Minibinder substitutions against a DUF985 protein

The target is a DUF985 domain-containing protein from Actinomycetes, possibly a single domain of it.

Target sequence: MTGIRRPATAEALDLQPHPEGGWYRETWRGEVTFRPPGYDGERATATAIYFLLTPGEESRWHVVRSAELWLWHGGGPLRLLLGGDGEQPDTRNPTELVLGTDLAAGQRPQAVVPPGVWQAARPAGDGEALVSCVVSPGFDFTDFRLLPEGNNGKAGNE

Starting minibinder, 63 residues: SEEEEAARLLAALEAYIAEAEREGDRQTVQLLLFIKRIYEQTGDVAAFRRNMERYEDVYESRR

The site includes the target's Gln16 to Tyr24 stretch and its Phe139, Phe141, Phe144 and Leu146, faced by binder helices 2 and 3. All structures and effects on binding here are computed, not measured. Substituted residues always belong to the binder, and the partners they touch to the target.

1. Q: In helix 2, Gln27 and Gln41 hydrogen-bond to the target backbone at Glu26 and Phe144, respectively; in helix 3, Asp57 rests on Ile4. Following Gln27→His, Gln41→Tyr and Asp57→Tyr, how does binding compare with the start?
A: It is predicted to be far worse. No reliable binding position emerges. Bulky rings may disrupt the glutamines' hydrogen bonds, though no substitution is tested alone.

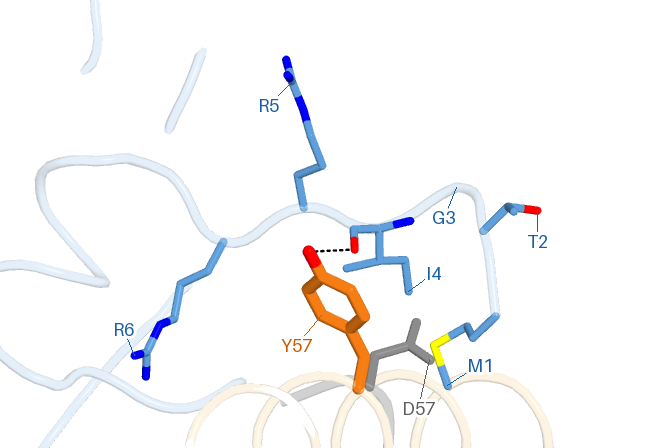
Asp57→Tyr, old side chain gray and new orange, with target Met1 to Arg6 in blue. In every panel, a dashed line is a polar contact in that particular model; some don't hold up in repeat predictions, and the text doesn't count them.

2. Q: Gln27 bonds to the Glu26 backbone, loop residue Asp44 lies near like-charged Glu149, and Arg50 in helix 3 forms a salt bridge with Glu149 near target Arg60. Tighter or looser after Gln27→Lys, Asp44→Asn and Arg50→Asn?
A: Much looser, by prediction. The new contacts are uncertain, but losing the hydrogen bond and salt bridge may outweigh any relief of repulsion.

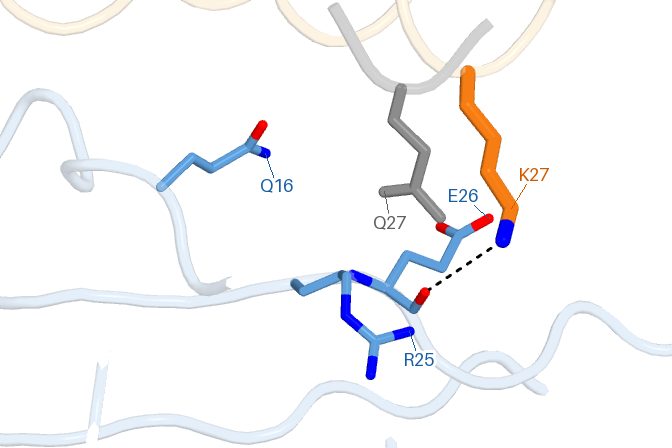
Gln27→Lys with target Gln16, Arg25 and Glu26.

3. Q: Leu31 in helix 2 lies against Gln16, Pro19 and Tyr24, Gln41 bonds to Phe144, and Arg50 pairs with Glu149. Would Leu31→Glu, Gln41→Asn and Arg50→Glu change binding?
A: Yes, predicted binding weakens. The mutant cannot be placed reliably. Burying a charge at 31 and setting another acid near target Glu149 are plausible costs.

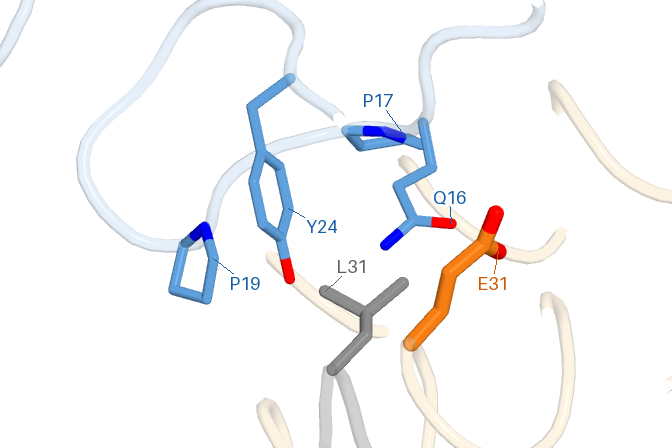
Leu31→Glu with target Gln16, Pro19 and Tyr24.

4. Q: Asn51 in helix 3 touches Pro19. Colleagues disagree over whether Asn51→Lys alters binding; what is your opinion?
A: Predicted binding is comparable, and the start remains the best design so far. Lysine still touches Pro19 but approaches positive target Arg60. Binder Arg54 gains a salt bridge to target Glu57 while Arg50 loses its own, changes that may cancel.

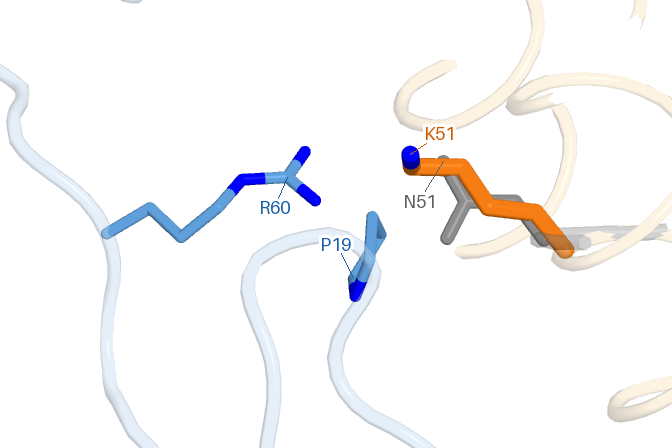
Asn51→Lys with target Pro19 and Arg60.

5. Q: Gln27 bonds to Glu26, Leu31 covers the Pro19 patch, and Asp57 meets Ile4. Following Gln27→Asn, Leu31→Arg and Asp57→Glu, how does binding compare?
A: It is computed to be worse, with no dependable arrangement. Both charges at 31 have now accompanied a decline, suggesting a preference for nonpolar side chains, although other substitutions come along each time.

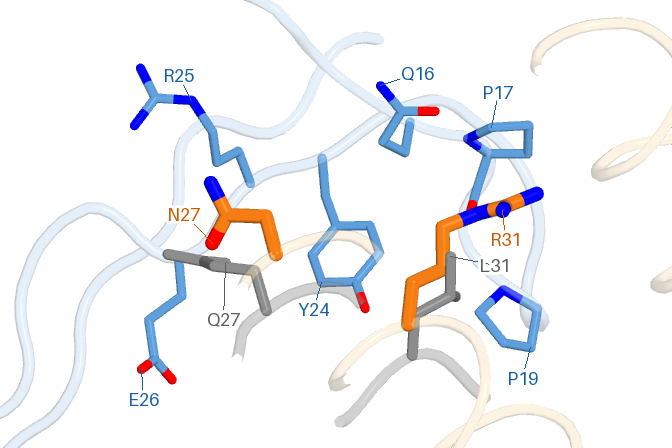
Leu31→Arg and Gln27→Asn with target Gln16, Pro19, Tyr24 and Glu26.

6. Q: Ile38 in helix 2 nestles against Pro19, Phe144 and Leu146, Gln41 bonds to Phe144, and Asn51 touches Pro19. Tighter or looser after Ile38→Phe, Gln41→Tyr and Asn51→Ile?
A: Far looser, as modelled. The contacts are unresolved; two added rings may crowd this face of the helix.

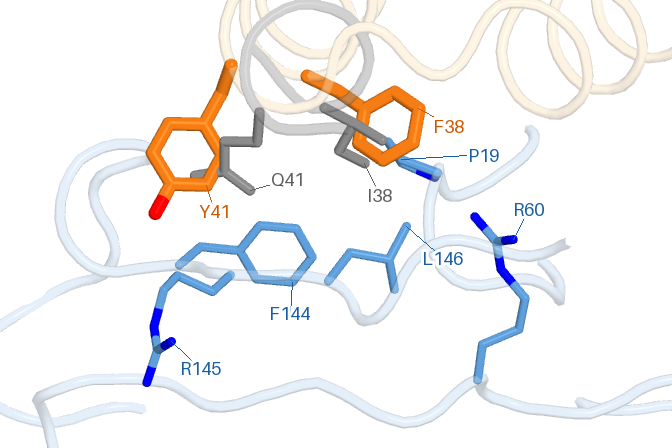
Ile38→Phe and Gln41→Tyr with target Pro19, Phe144 and Leu146.

7. Q: Arg26 in helix 2 grazes target Glu26, Asp44 sits near Glu149, and Ala47 in helix 3 just reaches Glu149. Would Arg26→Leu, Asp44→Ala and Ala47→Ser change binding?
A: No, predicted binding is essentially unchanged. Leu26 has no lasting partner, Ala44 brushes Asn152, and Ser47 hydrogen-bonds to Arg60. Such a peripheral bond may add little because water competes for it.

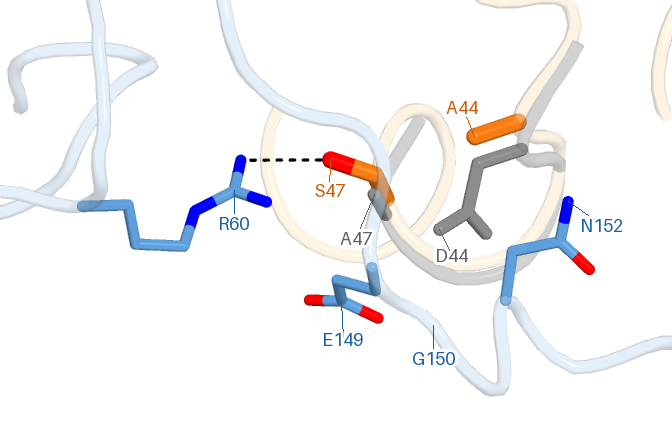
Ala47→Ser and Asp44→Ala with target Arg60, Glu149 and Asn152.

8. Q: Ile35 in helix 2 skims Pro19, Ile38 meets Pro19, Phe144 and Leu146, and Val58 in helix 3 contacts Arg6, Pro17 and Trp23. What would you tell a colleague to expect from Ile35→Val, Ile38→Met and Val58→Asn?
A: Poorer predicted binding. The mutant's placement is uncertain. Polar asparagine may suit the proline and tryptophan surface badly, though the helix 2 substitutions could also contribute.

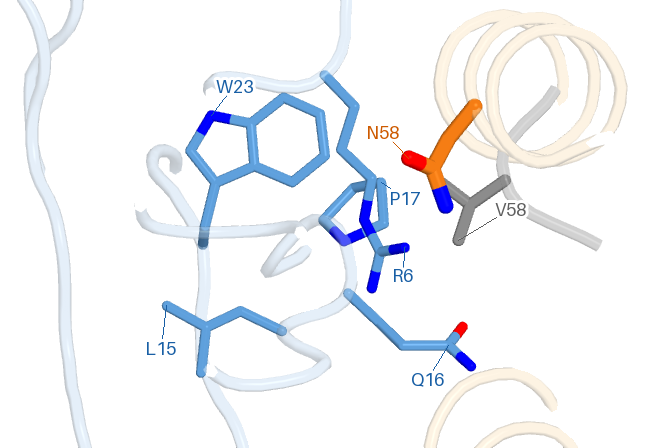
Val58→Asn with target Arg6, Pro17 and Trp23.

9. Q: Arg26 and Gln27 meet target Glu26. Arg54 in helix 3 lies along Ile4 and Pro17 and hydrogen-bonds to the backbone of His18 and Gly22. Following Arg26→His, Gln27→Lys and Arg54→Tyr, how does binding compare?
A: It is predicted to be far worse, without a trustworthy complex. One likely factor is that tyrosine cannot reproduce arginine's array of hydrogen-bond donors.

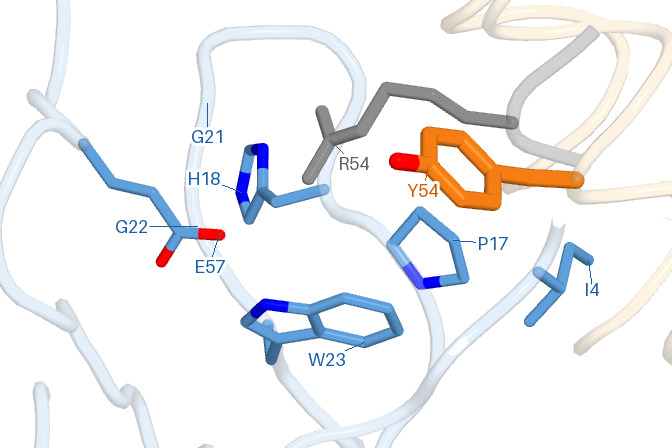
Arg54→Tyr with target Ile4, Pro17, His18 and Gly22.

10. Q: Arg37 in helix 2 leans on Phe141, Asp44 neighbours Glu149, and Val58 contacts Arg6, Pro17 and Trp23. Tighter or looser after Arg37→Ala, Asp44→Leu and Val58→Leu?
A: Neither, really, in the prediction, so the start still stands. Ala37 retains Phe141, Leu44 reaches Pro148, and Leu58 trades Trp23 for Gln16. The new packing seems roughly equivalent to the old.

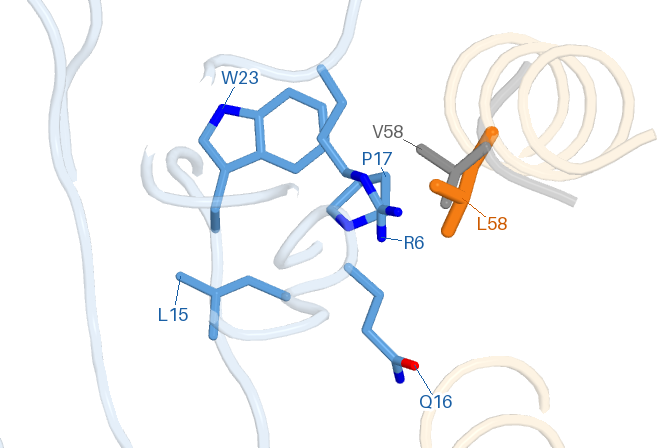
Val58→Leu with target Arg6, Gln16, Pro17 and Trp23.

11. Q: Arg26 grazes Glu26, Ile38 meets Pro19, Phe144 and Leu146, and Val58 contacts Arg6, Pro17 and Trp23. Would Arg26→Lys, Ile38→Val and Val58→Phe change binding?
A: Yes, predicted binding strengthens, and all three carry forward. Lys26 has no persistent contact, Val38 touches Leu146, and Phe58 covers Arg6, Gln16 and Pro17. Aromatic rings pack well against arginine and proline, which may help, but that contribution is not isolated.

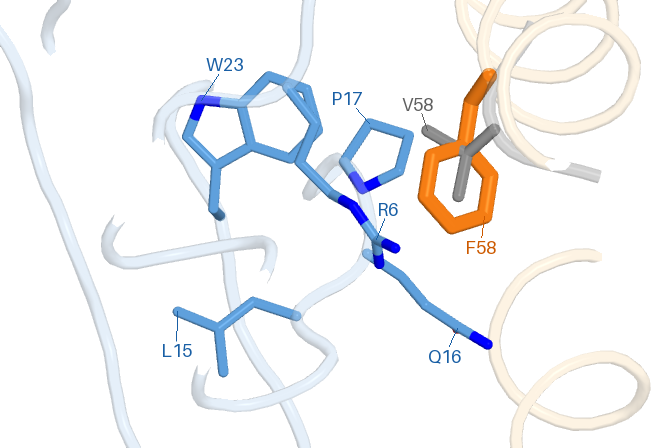
Val58→Phe with target Arg6, Gln16, Pro17 and Trp23.

12. Q: Ile35 now rests on Pro19, Asp44 brushes Glu149, and Arg54 still bonds to His18 and Gly22. A colleague asks how Ile35→Asp, Asp44→Val and Arg54→Thr fare against the best design so far; what is your view?
A: Computed binding is much poorer. No convincing arrangement appears. Threonine is probably too short for arginine's backbone bonds, and aspartate may bury a charge against Pro19.

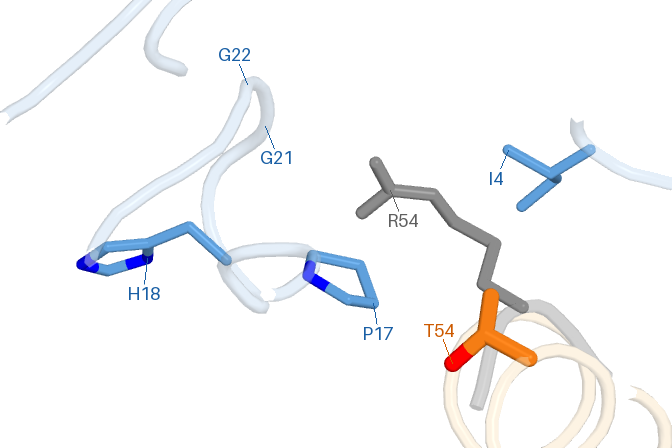
Arg54→Thr laid onto the earlier design's pose, with target Pro17, His18 and Gly22.

13. Q: Arg37 touches Phe141 and Thr142, Asp57 now meets Gly3, and Ser61 in helix 3 has no regular partner. Following Arg37→His, Asp57→Ala and Ser61→Ala, how does binding compare?
A: It is predicted to be far better, and all three are kept. His37 preserves the packing and hydrogen-bonds to the backbone of Phe141 and Phe144, while Gln41 loses its Phe144 bond. Ala57 touches Ile4, Ala61 stays free, Val38 gains Phe144, and Arg50 nears target Arg60. Histidine's bonds plausibly help, though the alanines, which favor helices, may share the credit.

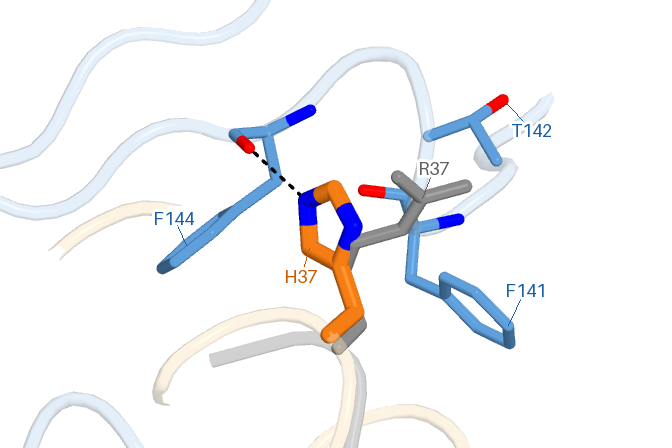
Arg37→His with target Phe141, Thr142 and Phe144.

14. Q: His37 holds those bonds, Gln41 now touches Arg145 and bonds to the Leu146 backbone, and Asp44 touches Pro148 and bonds to the Glu149 backbone. Tighter or looser after His37→Ile, Gln41→Ile and Asp44→His?
A: Much looser, by prediction, with no settled placement. Isoleucine side chains cannot hydrogen-bond, so target backbone groups probably lose their partners.

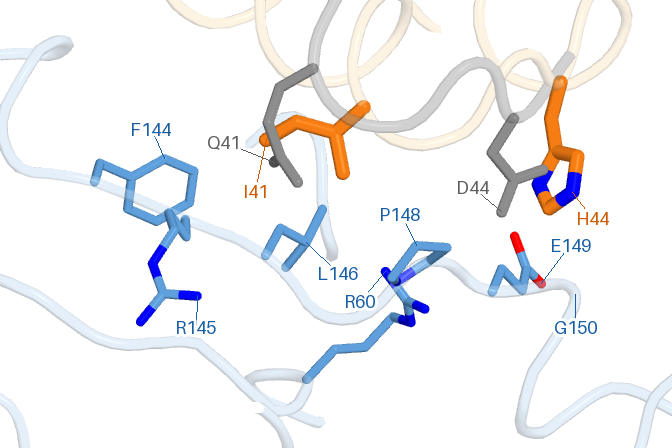
Asp44→His and Gln41→Ile with target Arg145, Leu146, Pro148 and Glu149.

15. Q: Tyr59 in helix 3 makes no consistent target contact. Would Tyr59→Arg change binding?
A: Yes, modelled binding is stronger, and the substitution is kept. Arg59 has no consistent partner either, although distant binder Gln27 now rests on Arg25. The contacts do not clearly explain the gain.

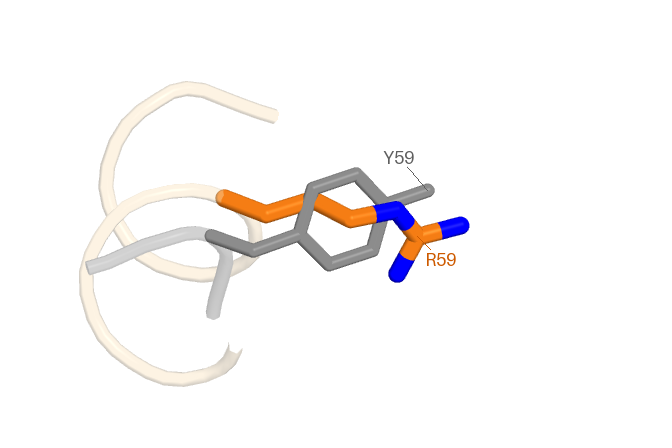
Tyr59→Arg, with no target residue close enough to draw.

16. Q: Arg54 lies along Ile4 and Pro17 and bonds to the His18 and Gly22 backbone. Colleagues differ over the effect of Arg54→Phe; what is your opinion?
A: Predicted binding is poorer, so arginine stays. Phe54 keeps the packing and adds Trp23 but loses the hydrogen bonds. Elsewhere, Asp44 gains a salt bridge with Arg60 and Gln27 leaves Arg25. This lone substitution suggests that extra packing cannot replace the backbone bonds.

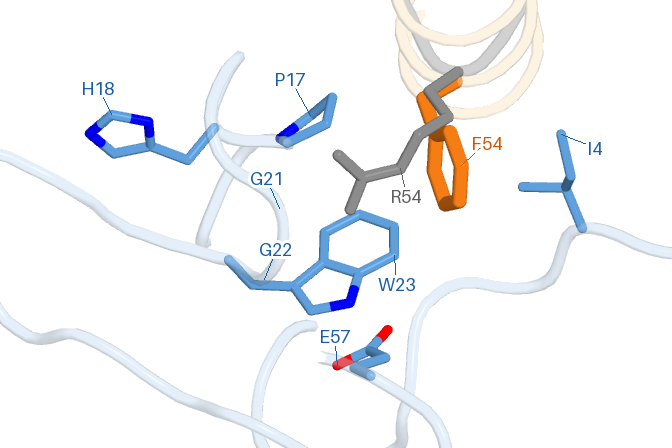
Arg54→Phe with target Ile4, Pro17, His18, Gly22 and Trp23.

The best design overall is mutant 15, predicted to bind far better than the start, with a confidently modelled interface. It carries Arg26→Lys, Arg37→His, Ile38→Val, Asp57→Ala, Val58→Phe, Tyr59→Arg and Ser61→Ala.

Final sequence: SEEEEAARLLAALEAYIAEAEREGDKQTVQLLLFIKHVYEQTGDVAAFRRNMERYEAFREARR

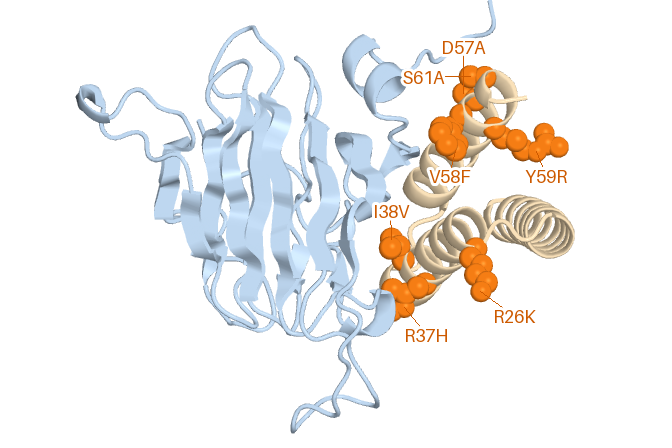
The final complex, target pale blue and binder pale orange, with side chains that differ from the start as orange spheres.

Against this target, the predictions favor nonpolar packing flanked by hydrogen bonds to the target backbone. On binder helix 2, that means leucine at 31, a compact valine at 38, and Phe34, never varied, against target His18, Pro19 and the phenylalanine cluster. Polar His37 and Gln41 engage the backbone from Phe141 to Leu146. On helix 3, they favor arginine at 54 for the His18 and Gly22 backbone, phenylalanine at 58 over Arg6 and Pro17, and, for unclear reasons, arginine at 59.

The clearest thing to avoid is replacing Arg54. Combined substitutions also argue, less directly, against charges at 31 or 35, aromatic bulk at 38 or 41, a small polar residue at 58, and giving up the glutamines at 27 and 41.